# Fitting a minibinder to a Pseudomonas helix-turn-helix regulator

The starting design is a 92-residue minibinder that rests its third and fourth helices, and the loop between them, against a helix-turn-helix transcriptional regulator from Pseudomonas. Every structure and binding outcome described here is a computational prediction rather than a measurement.

Target sequence: MELKKAFGKVFRWLRTQNGLSQEDFSDISGRTYISTLERGIHSPTIDRLEALAPMLRVHPITLLVCTYAAKDGVSPDVLLQRVREDIEGMQPPFTSPSELHPTQSQKSDEV

Starting binder sequence: GADALIDYLEEEVEEVEDPERRERMRAILEAVRERLRESGGSTSRDLKRTFYDYQDRVLDEREGIDPPTEEELEAFFELDLLINRAVKAEEQ

A model of the two together, with the target as the first chain:
């Protein structure tokens, strides 16, 4: 499934699950914009994701995870695990090891 | 009414700086005016309904054949916002 089509299906599902019409987005983007997203012919910018996701009662990241799950035909849990592994592999820019030394980092790598 | 709102929107469209965007918005608004005349619609609600019906028909007819370009979509987006602002201002 193409990425824009996957996004459109996820968006429509979340909108309808929240009992919203496309017209309920008139103050944010307008009905036309929502229609083009759901038809899979337009992609939102990051700023649009930030503005639209609260209406759907989800974090923008949730919207993207579900989109890629639909696109790739995998469960969201598979993607969330991959995201966790990627983040753990980056090692945050700063840890705050007050009274602990590298043990926290070593523990994350081993679990 | 609808005629006065369309006249106002045409004036707003002439203020659009991008010539390509302006020309596309003119074409959309002309199509909406024509359809409104054919249906006998006279209210701001009739204008909004006619705009969305036209938009949906264009999108439906082009689906899977000749999908709209980003510039074509942006023209619809901007008109949607202008129409909603004008209708909201009239209601107050």
């Amino acid at each position: 499934m193409e990425l824009k089509k996957a996004f459109g299906k996820v968006f429509r599902w979340l909108r309808t699950q929240n009992g919203l019409s496309q017209e309920d987005f008139s103050d944010i983007s307008g009905r036309t914009y929502i229609s083009t997203l759901e038809r899979g012919i337009h992609s939102p910018t990051i700023d649009r994701l930030e503005a639209l996701a609260p209406m759907l009662r989800v974090h923008p990241i949730t919207l993207l995870v579900c989109t890629y799950a639909a696109k790739d035909g995998v469960s969201p849990d598979v993607l969330l695990q991959r995201v966790r592994e990627d983040i753990e592999g980056m090692q945050p820019p700063f840890t705050s090891p007050s009274e602990l030394h590298p043990t926290q980092s070593q523990k994350s790598d081993e679990v | 009414g609808a005629d006065a709102l369309i006249d106002y929107l045409e004036e707003e469209v002439e203020e659009v700086e991008d010539p390509e965007r302006r020309e596309r918005m003119r074409a959309i608004l002309e199509a909406v005016r024509e359809r409104l005349r054919e249906s006998g619609g006279s209210t701001s609600r009739d204008l909004k309904r006619t705009f969305y019906d036209y938009q949906d028909r264009v999108l439906d007819e082009r689906e899977g054949i000749d999908p709209p370009t980003e510039e074509e979509l942006e023209a619809f987006f901007e008109l949607d916002l202008l129409i909603n602002r004008a209708v909201k201002a009239e209601e107050q």

On the binder's helix 3, Asp56 and Asp60 form salt bridges with target Arg39, as does Glu63 in the loop. Binder Leu59 lies against that same arginine, while Tyr52 and Asp56 meet target Arg31. On helix 4, Phe77 sits among target Thr32, Tyr33, Thr36 and His42, and binder Asp80 hydrogen-bonds to the target backbone at Arg31 and Thr32.

Each round mutates the parent, meaning the best design so far, and is judged against it.

## Where the helices meet the target

What happens with Phe76→Gly/Leu81→Glu, both on helix 4? The pair is expected to hurt badly. In the parent, Phe76 only grazes target Thr32, and Leu81 brushes target Ser29 and Gly30, yet the variant has no reliable bound arrangement. Glycine may loosen the helix, or glutamate may bring an unwelcome charge, but their effects cannot be separated.

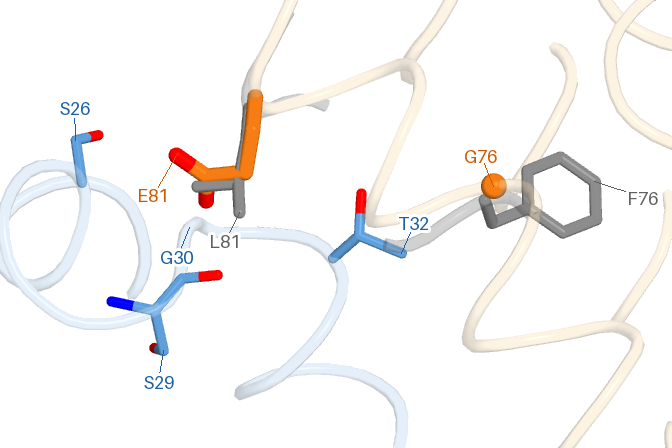
Phe76→Gly/Leu81→Glu overlaid on the parent's pose, with old side chains gray, new ones orange, and target Ser26, Ser29, Gly30 and Thr32 blue. Throughout, dashed lines are the polar contacts of just the one model drawn; the text goes by what most predictions agree on, which may be fewer bonds.

How does Leu59→Phe fare on helix 3? It is expected to hurt. Leucine rests against target Arg39, whose side chain offers a nonpolar stretch below its charged tip. With phenylalanine the binder's placement becomes uncertain, perhaps because a rigid ring fits that space poorly.

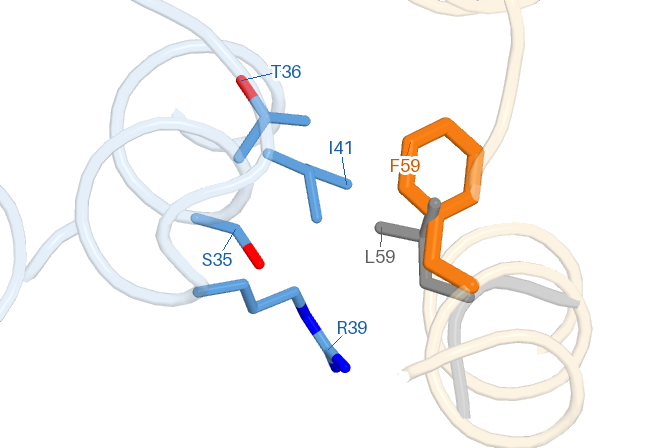
Leu59→Phe on the parent's pose, beside target Ser35, Thr36, Arg39 and Ile41.

What about Pro68→Leu/Phe77→Tyr, in the loop and helix 4? This combination is expected to help, and it becomes the parent. Tyr77 keeps the old ring's packing and adds hydrogen bonds to target Thr36 and His42, a plausible match for a partly polar surface. Leu68 gives up proline's contact with target Ile41, while binder Leu73 and Asp80 lose packing against target His42 and Gly30, respectively. The new hydroxyl is a tempting explanation, but neither mutation is tested alone.

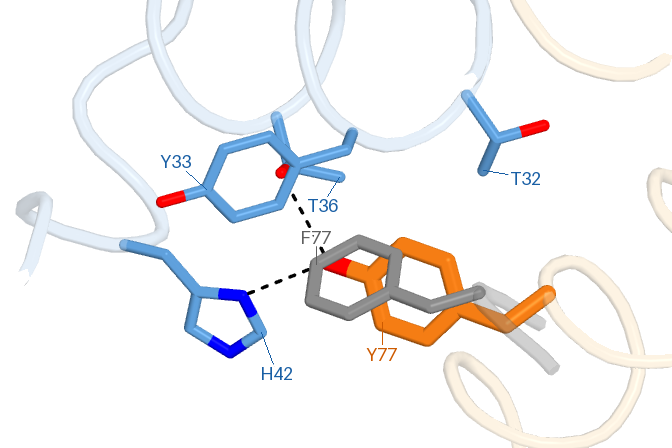
Phe77→Tyr among target Thr32, Tyr33, Thr36 and His42.

Does Tyr77→Arg make a difference? Little change is expected, so the parent keeps tyrosine. Arginine still lies against target Thr32 and Tyr33, but loses the contacts with Thr36 and His42 and brings its positive charge near target Arg48. New packing between binder Glu70 and target His42 may compensate. Tyrosine's hydrogen bonds therefore seem not to be essential.

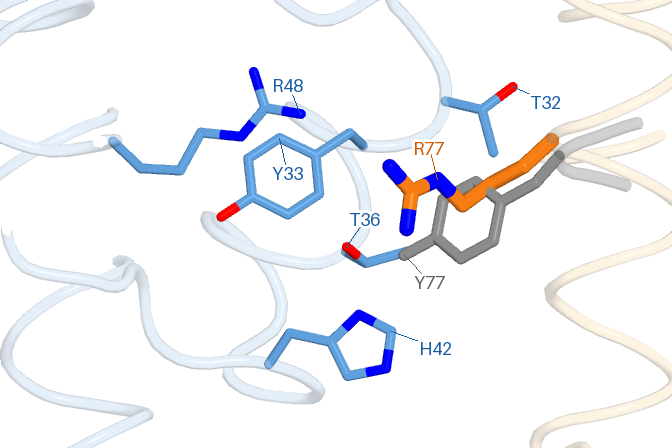
Tyr77→Arg with target Thr32, Tyr33, Thr36, His42 and Arg48.

What does shortening a helix 3 side chain with Gln55→Asn do? It is expected neither to help nor to hurt, and is not kept. Asparagine still touches target Thr32 but lacks glutamine's hydrogen bond to it. Binder Phe51 and Tyr52 gain contact with that threonine, and Leu59 with target Thr36, while binder Lys48 loses a salt bridge to target Glu23. These shifts may roughly cancel.

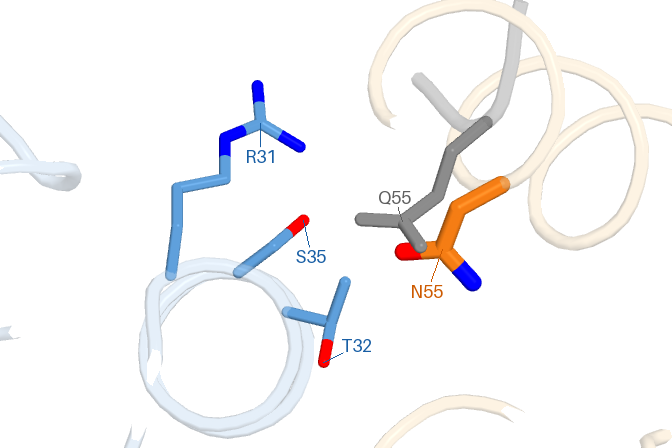
Gln55→Asn near target Arg31, Thr32 and Ser35.

## Between the target's arginines and His42

How does the binder respond to Asp56→Met/Tyr77→Lys, one mutation on each contact helix? Together they are expected to hurt severely. The parent's Asp56 pairs with target Arg31 and Arg39 and hydrogen-bonds to Ser35, and its Tyr77 covers the patch around target Thr36. The variant cannot be placed with confidence. Removing an acid and adding a base probably suits this arginine-bearing face poorly, though each mutation's share is unknown.

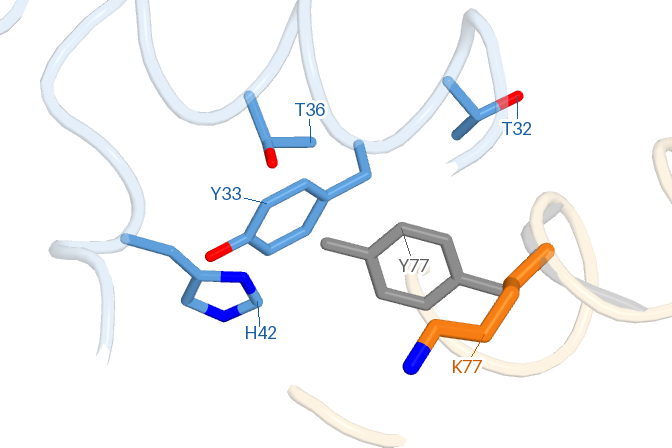
Tyr77→Lys on the parent's pose, with target Thr32, Tyr33, Thr36 and His42.

What follows from Leu73→Glu/Lys88→Val, toward opposite ends of helix 4? These mutations are expected to hurt a great deal. Leu73 lightly touches target Thr36, Ile41 and His42 in the parent, and Lys88 forms a salt bridge with target Asp27. No dependable complex emerges afterward. The cause could be a charge beside the target's isoleucine, the missing salt bridge, or both.

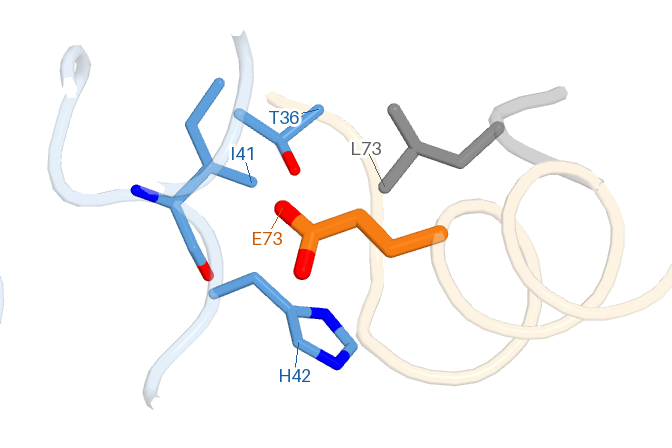
Leu73→Glu beside target Thr36, Ile41 and His42.

And Glu70→Phe, at the start of helix 4? Predicted binding stays about level, and the parent stands. Glutamate's hydrogen bond to target His42 disappears, and phenylalanine finds no lasting partner. Binder Leu59 and Leu73 pick up contacts with target Thr36 and Ile41, respectively, so the hydrogen bond appears either minor or replaceable.

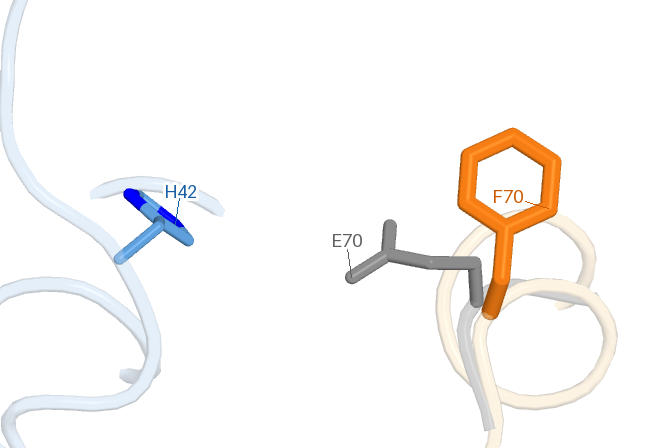
Glu70→Phe and target His42.

## Helix 3 against target Arg31 and Arg39

Where does Tyr52→Trp/Leu59→Gln take the design? The change is expected to hurt greatly. Tyr52 had been leaning on target Glu23 and Arg31, and Leu59 on target Arg39, but the variant has no trustworthy position on the target. A bulkier ring and a polar replacement for leucine could each disturb that packing.

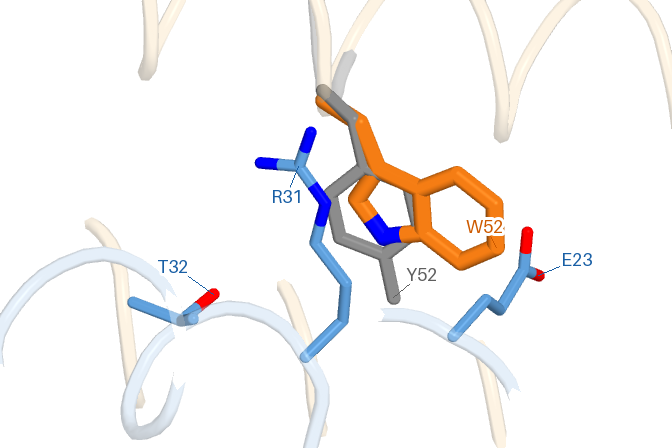
Tyr52→Trp on the parent's pose, near target Glu23, Arg31 and Thr32.

What does Asp56→Ser do on its own? Serine is expected to hurt. Aspartate's salt bridges to target Arg31 and Arg39 and its hydrogen bond to Ser35 give way to a faint touch on Arg39. Binder Tyr52 also loses target Glu23, although Leu73 gains target Ile41. A short, neutral side chain apparently cannot stand in for a carboxylate between the arginines.

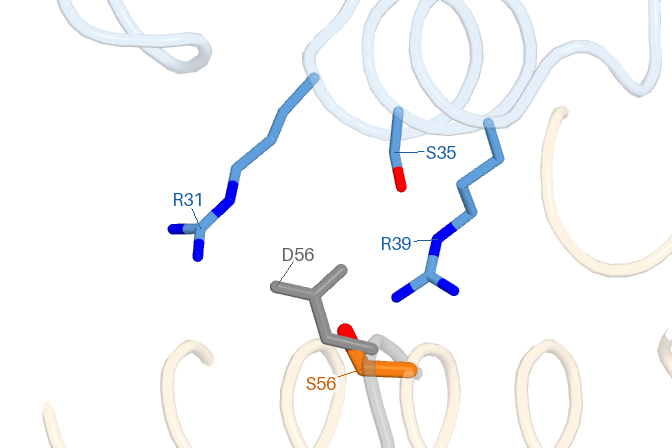
Asp56→Ser with target Arg31, Ser35 and Arg39.

How does Asp60→Gln/Glu70→Arg turn out? It is expected to hurt heavily. In the parent, these acids make a salt bridge to target Arg39 and a hydrogen bond to target His42, and without them no clear binding mode is predicted. Position 70 has already tolerated phenylalanine, which casts suspicion on the loss of Asp60, but the added arginine could carry its own cost.

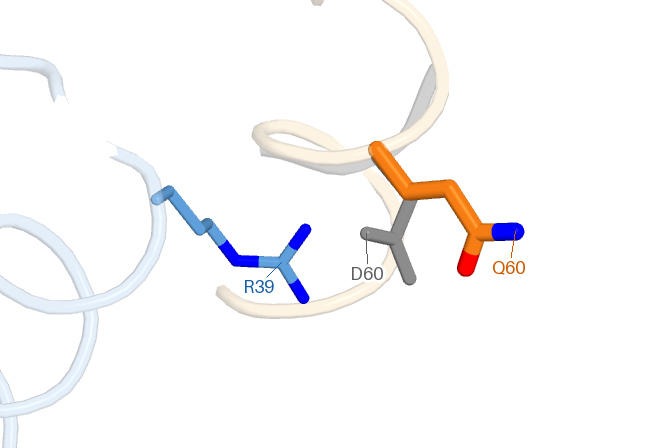
Asp60→Gln next to target Arg39.

What if a side chain is trimmed with Leu59→Ala? The trim is expected to hurt sharply. Leucine reaches target Arg39, whereas the alanine variant yields no convincing complex. A lone methyl group is probably too short to supply the same nonpolar contact.

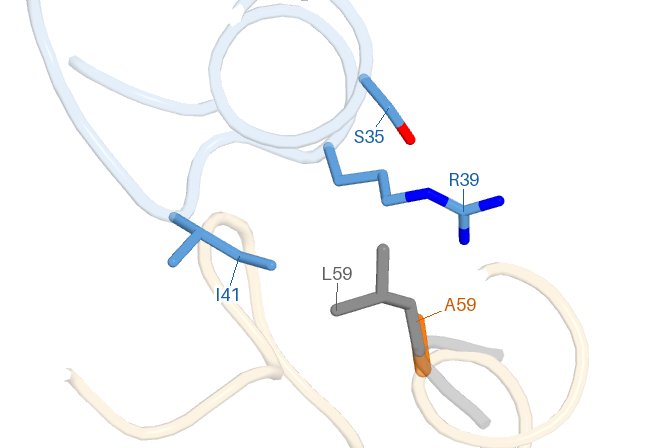
Leu59→Ala on the parent's pose, with target Ser35, Arg39 and Ile41.

Does Leu59→Val behave differently? Valine, too, is expected to hurt badly. The binder's position becomes uncertain, leaving no clear counterpart to leucine's contact with target Arg39. Valine is shorter and branches closer to the backbone. Together with alanine and phenylalanine, it suggests that this site needs leucine's particular reach and shape.

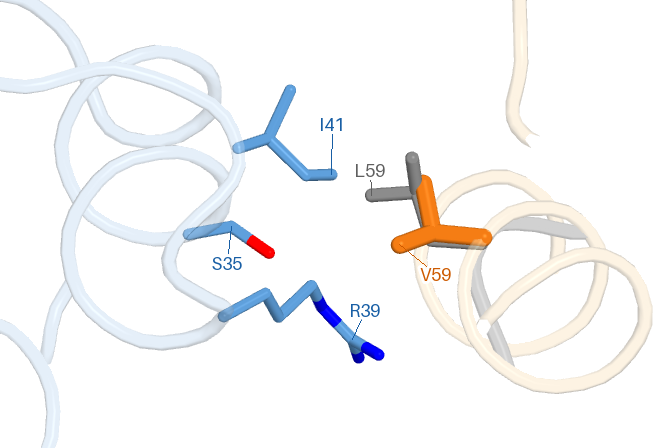
Leu59→Val on the parent's pose, alongside target Ser35, Arg39 and Ile41.

What comes of Asp60→Leu, one position along? This swap is expected to hurt severely. Leucine cannot reproduce aspartate's salt bridge with target Arg39, and the predictions settle on no reliable pose. Because the mutation comes alone, it points more directly to a need for that charge pairing.

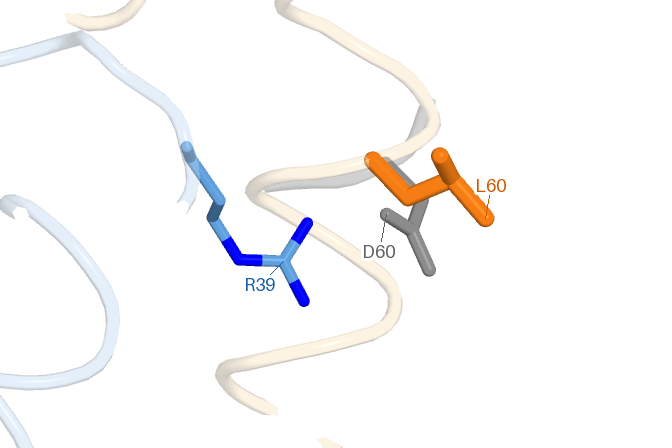
Asp60→Leu on the parent's pose, beside target Arg39.

How about an aromatic residue there, with Asp60→Tyr? Tyrosine is expected to hurt a great deal as well. Rings can stack against arginine, but no credible arrangement appears here to replace the salt bridge with target Arg39. The likeliest reading is that this position needs a compact, negatively charged group.

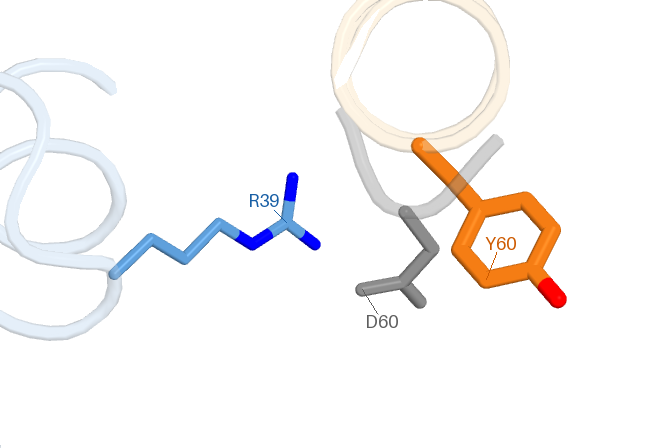
Asp60→Tyr with target Arg39.

## Around target Thr32, Thr36 and His42

What is the effect of Phe51→Asn, earlier in helix 3? It is expected to hurt. Phenylalanine only skims target Thr32, and asparagine makes no consistent contact with the target. So small a difference does not explain the result, though the ring might help support the binder's own fold.

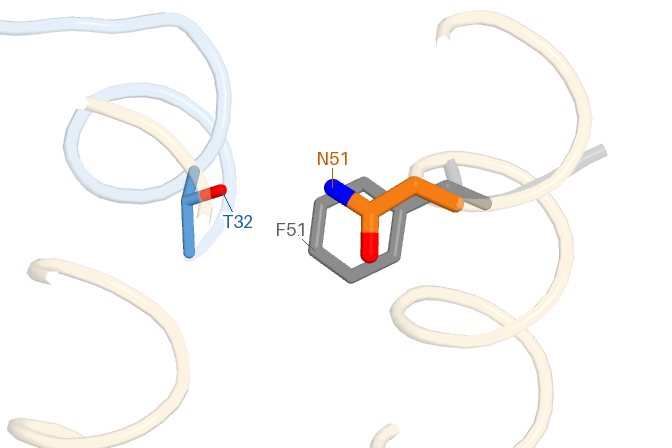
Phe51→Asn near target Thr32.

How does Gln55→Phe play out, one helical turn away? The mutation is expected to help, and it joins the parent. Phenylalanine gives up the hydrogen bond to target Thr32 but keeps the packing and extends it to Thr36. Each threonine carries a methyl group that a ring can cover. Binder Phe51 and Tyr52 also settle against target Thr32, and Leu59 reaches target Ile41. Asparagine at position 55 brought similar gains at target Thr32 without a predicted benefit, so the broader nonpolar coverage seems the better explanation.

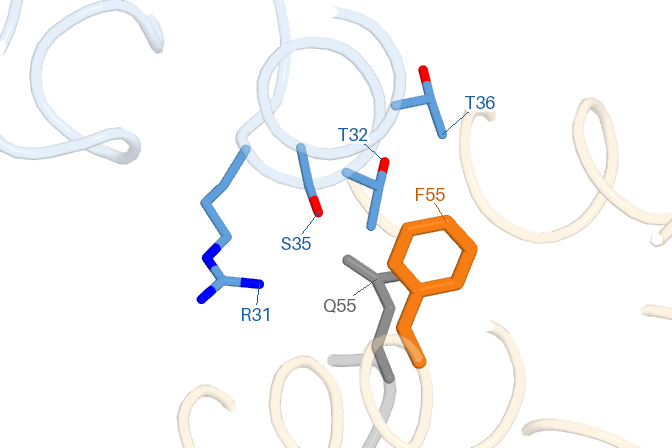
Gln55→Phe among target Arg31, Thr32, Ser35 and Thr36.

What happens when Tyr52→Glu adds an acid to helix 3? It is expected to hurt greatly. Tyrosine spans target Glu23, Arg31 and Thr32, while glutamate keeps only Arg31, now with a salt bridge. Binder Leu81 also gains contact with target Ser29. These additions apparently cannot repay the loss of the ring's broad surface, and the nearby target Glu23 may repel the new charge.

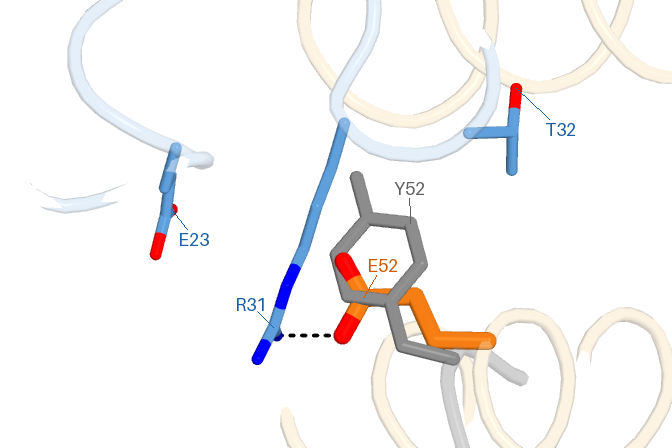
Tyr52→Glu with target Glu23, Arg31 and Thr32.

What does Leu73→Ile do on helix 4? Isoleucine is expected to help, and it is carried forward. Both it and the current parent's leucine rest against target His42, so the contacts do not explain the gain. The different branching may simply fit more snugly.

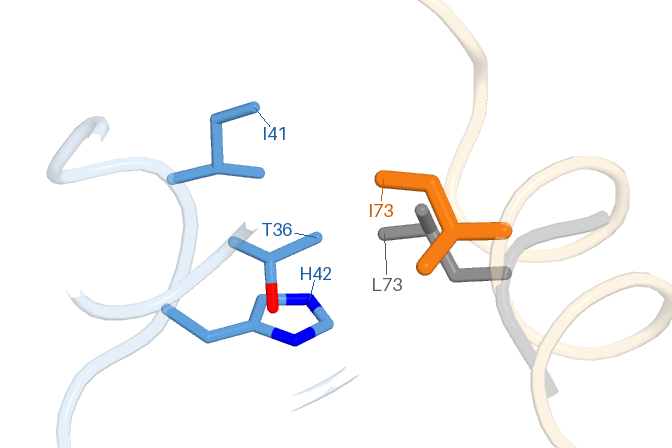
Leu73→Ile near target Thr36, Ile41 and His42.

## The interface as a whole

The best design carries Gln55→Phe/Pro68→Leu/Leu73→Ile/Phe77→Tyr. Together these mutations are expected to help greatly relative to the start, and the interface is predicted with confidence.

Final binder sequence: GADALIDYLEEEVEEVEDPERRERMRAILEAVRERLRESGGSTSRDLKRTFYDYFDRVLDEREGIDPLTEEEIEAFYELDLLINRAVKAEEQ

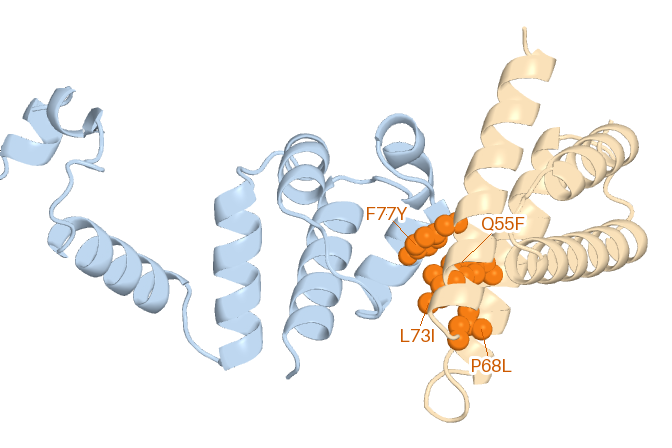
The whole final complex, with the target pale blue, the binder pale orange, and side chains that differ from the start as orange spheres.

The predictions favor a binder that meets the target's arginines with well-placed acids: Asp56 between Arg31 and Arg39, and Asp60 beside Arg39. Next to those acids they favor leucine at binder position 59, where smaller and aromatic substitutes all fare worse.

Around target Thr32 and Thr36, they favor aromatic side chains at binder positions 51, 52, 55 and 77, although 77 also accepts arginine. Isoleucine is preferred at binder position 73, against target His42, while position 70 can do without its hydrogen bond. Binder Asp80, which holds the target backbone, and Lys48, which pairs with target Glu23, also belong to the modelled interface, but neither is tested by mutation.

The changes to avoid, on these predictions, are removing the charge from binder Asp56 or Asp60, reshaping Leu59, and trading the rings at 51 or 52 for smaller polar side chains, even when the trade offers a new salt bridge.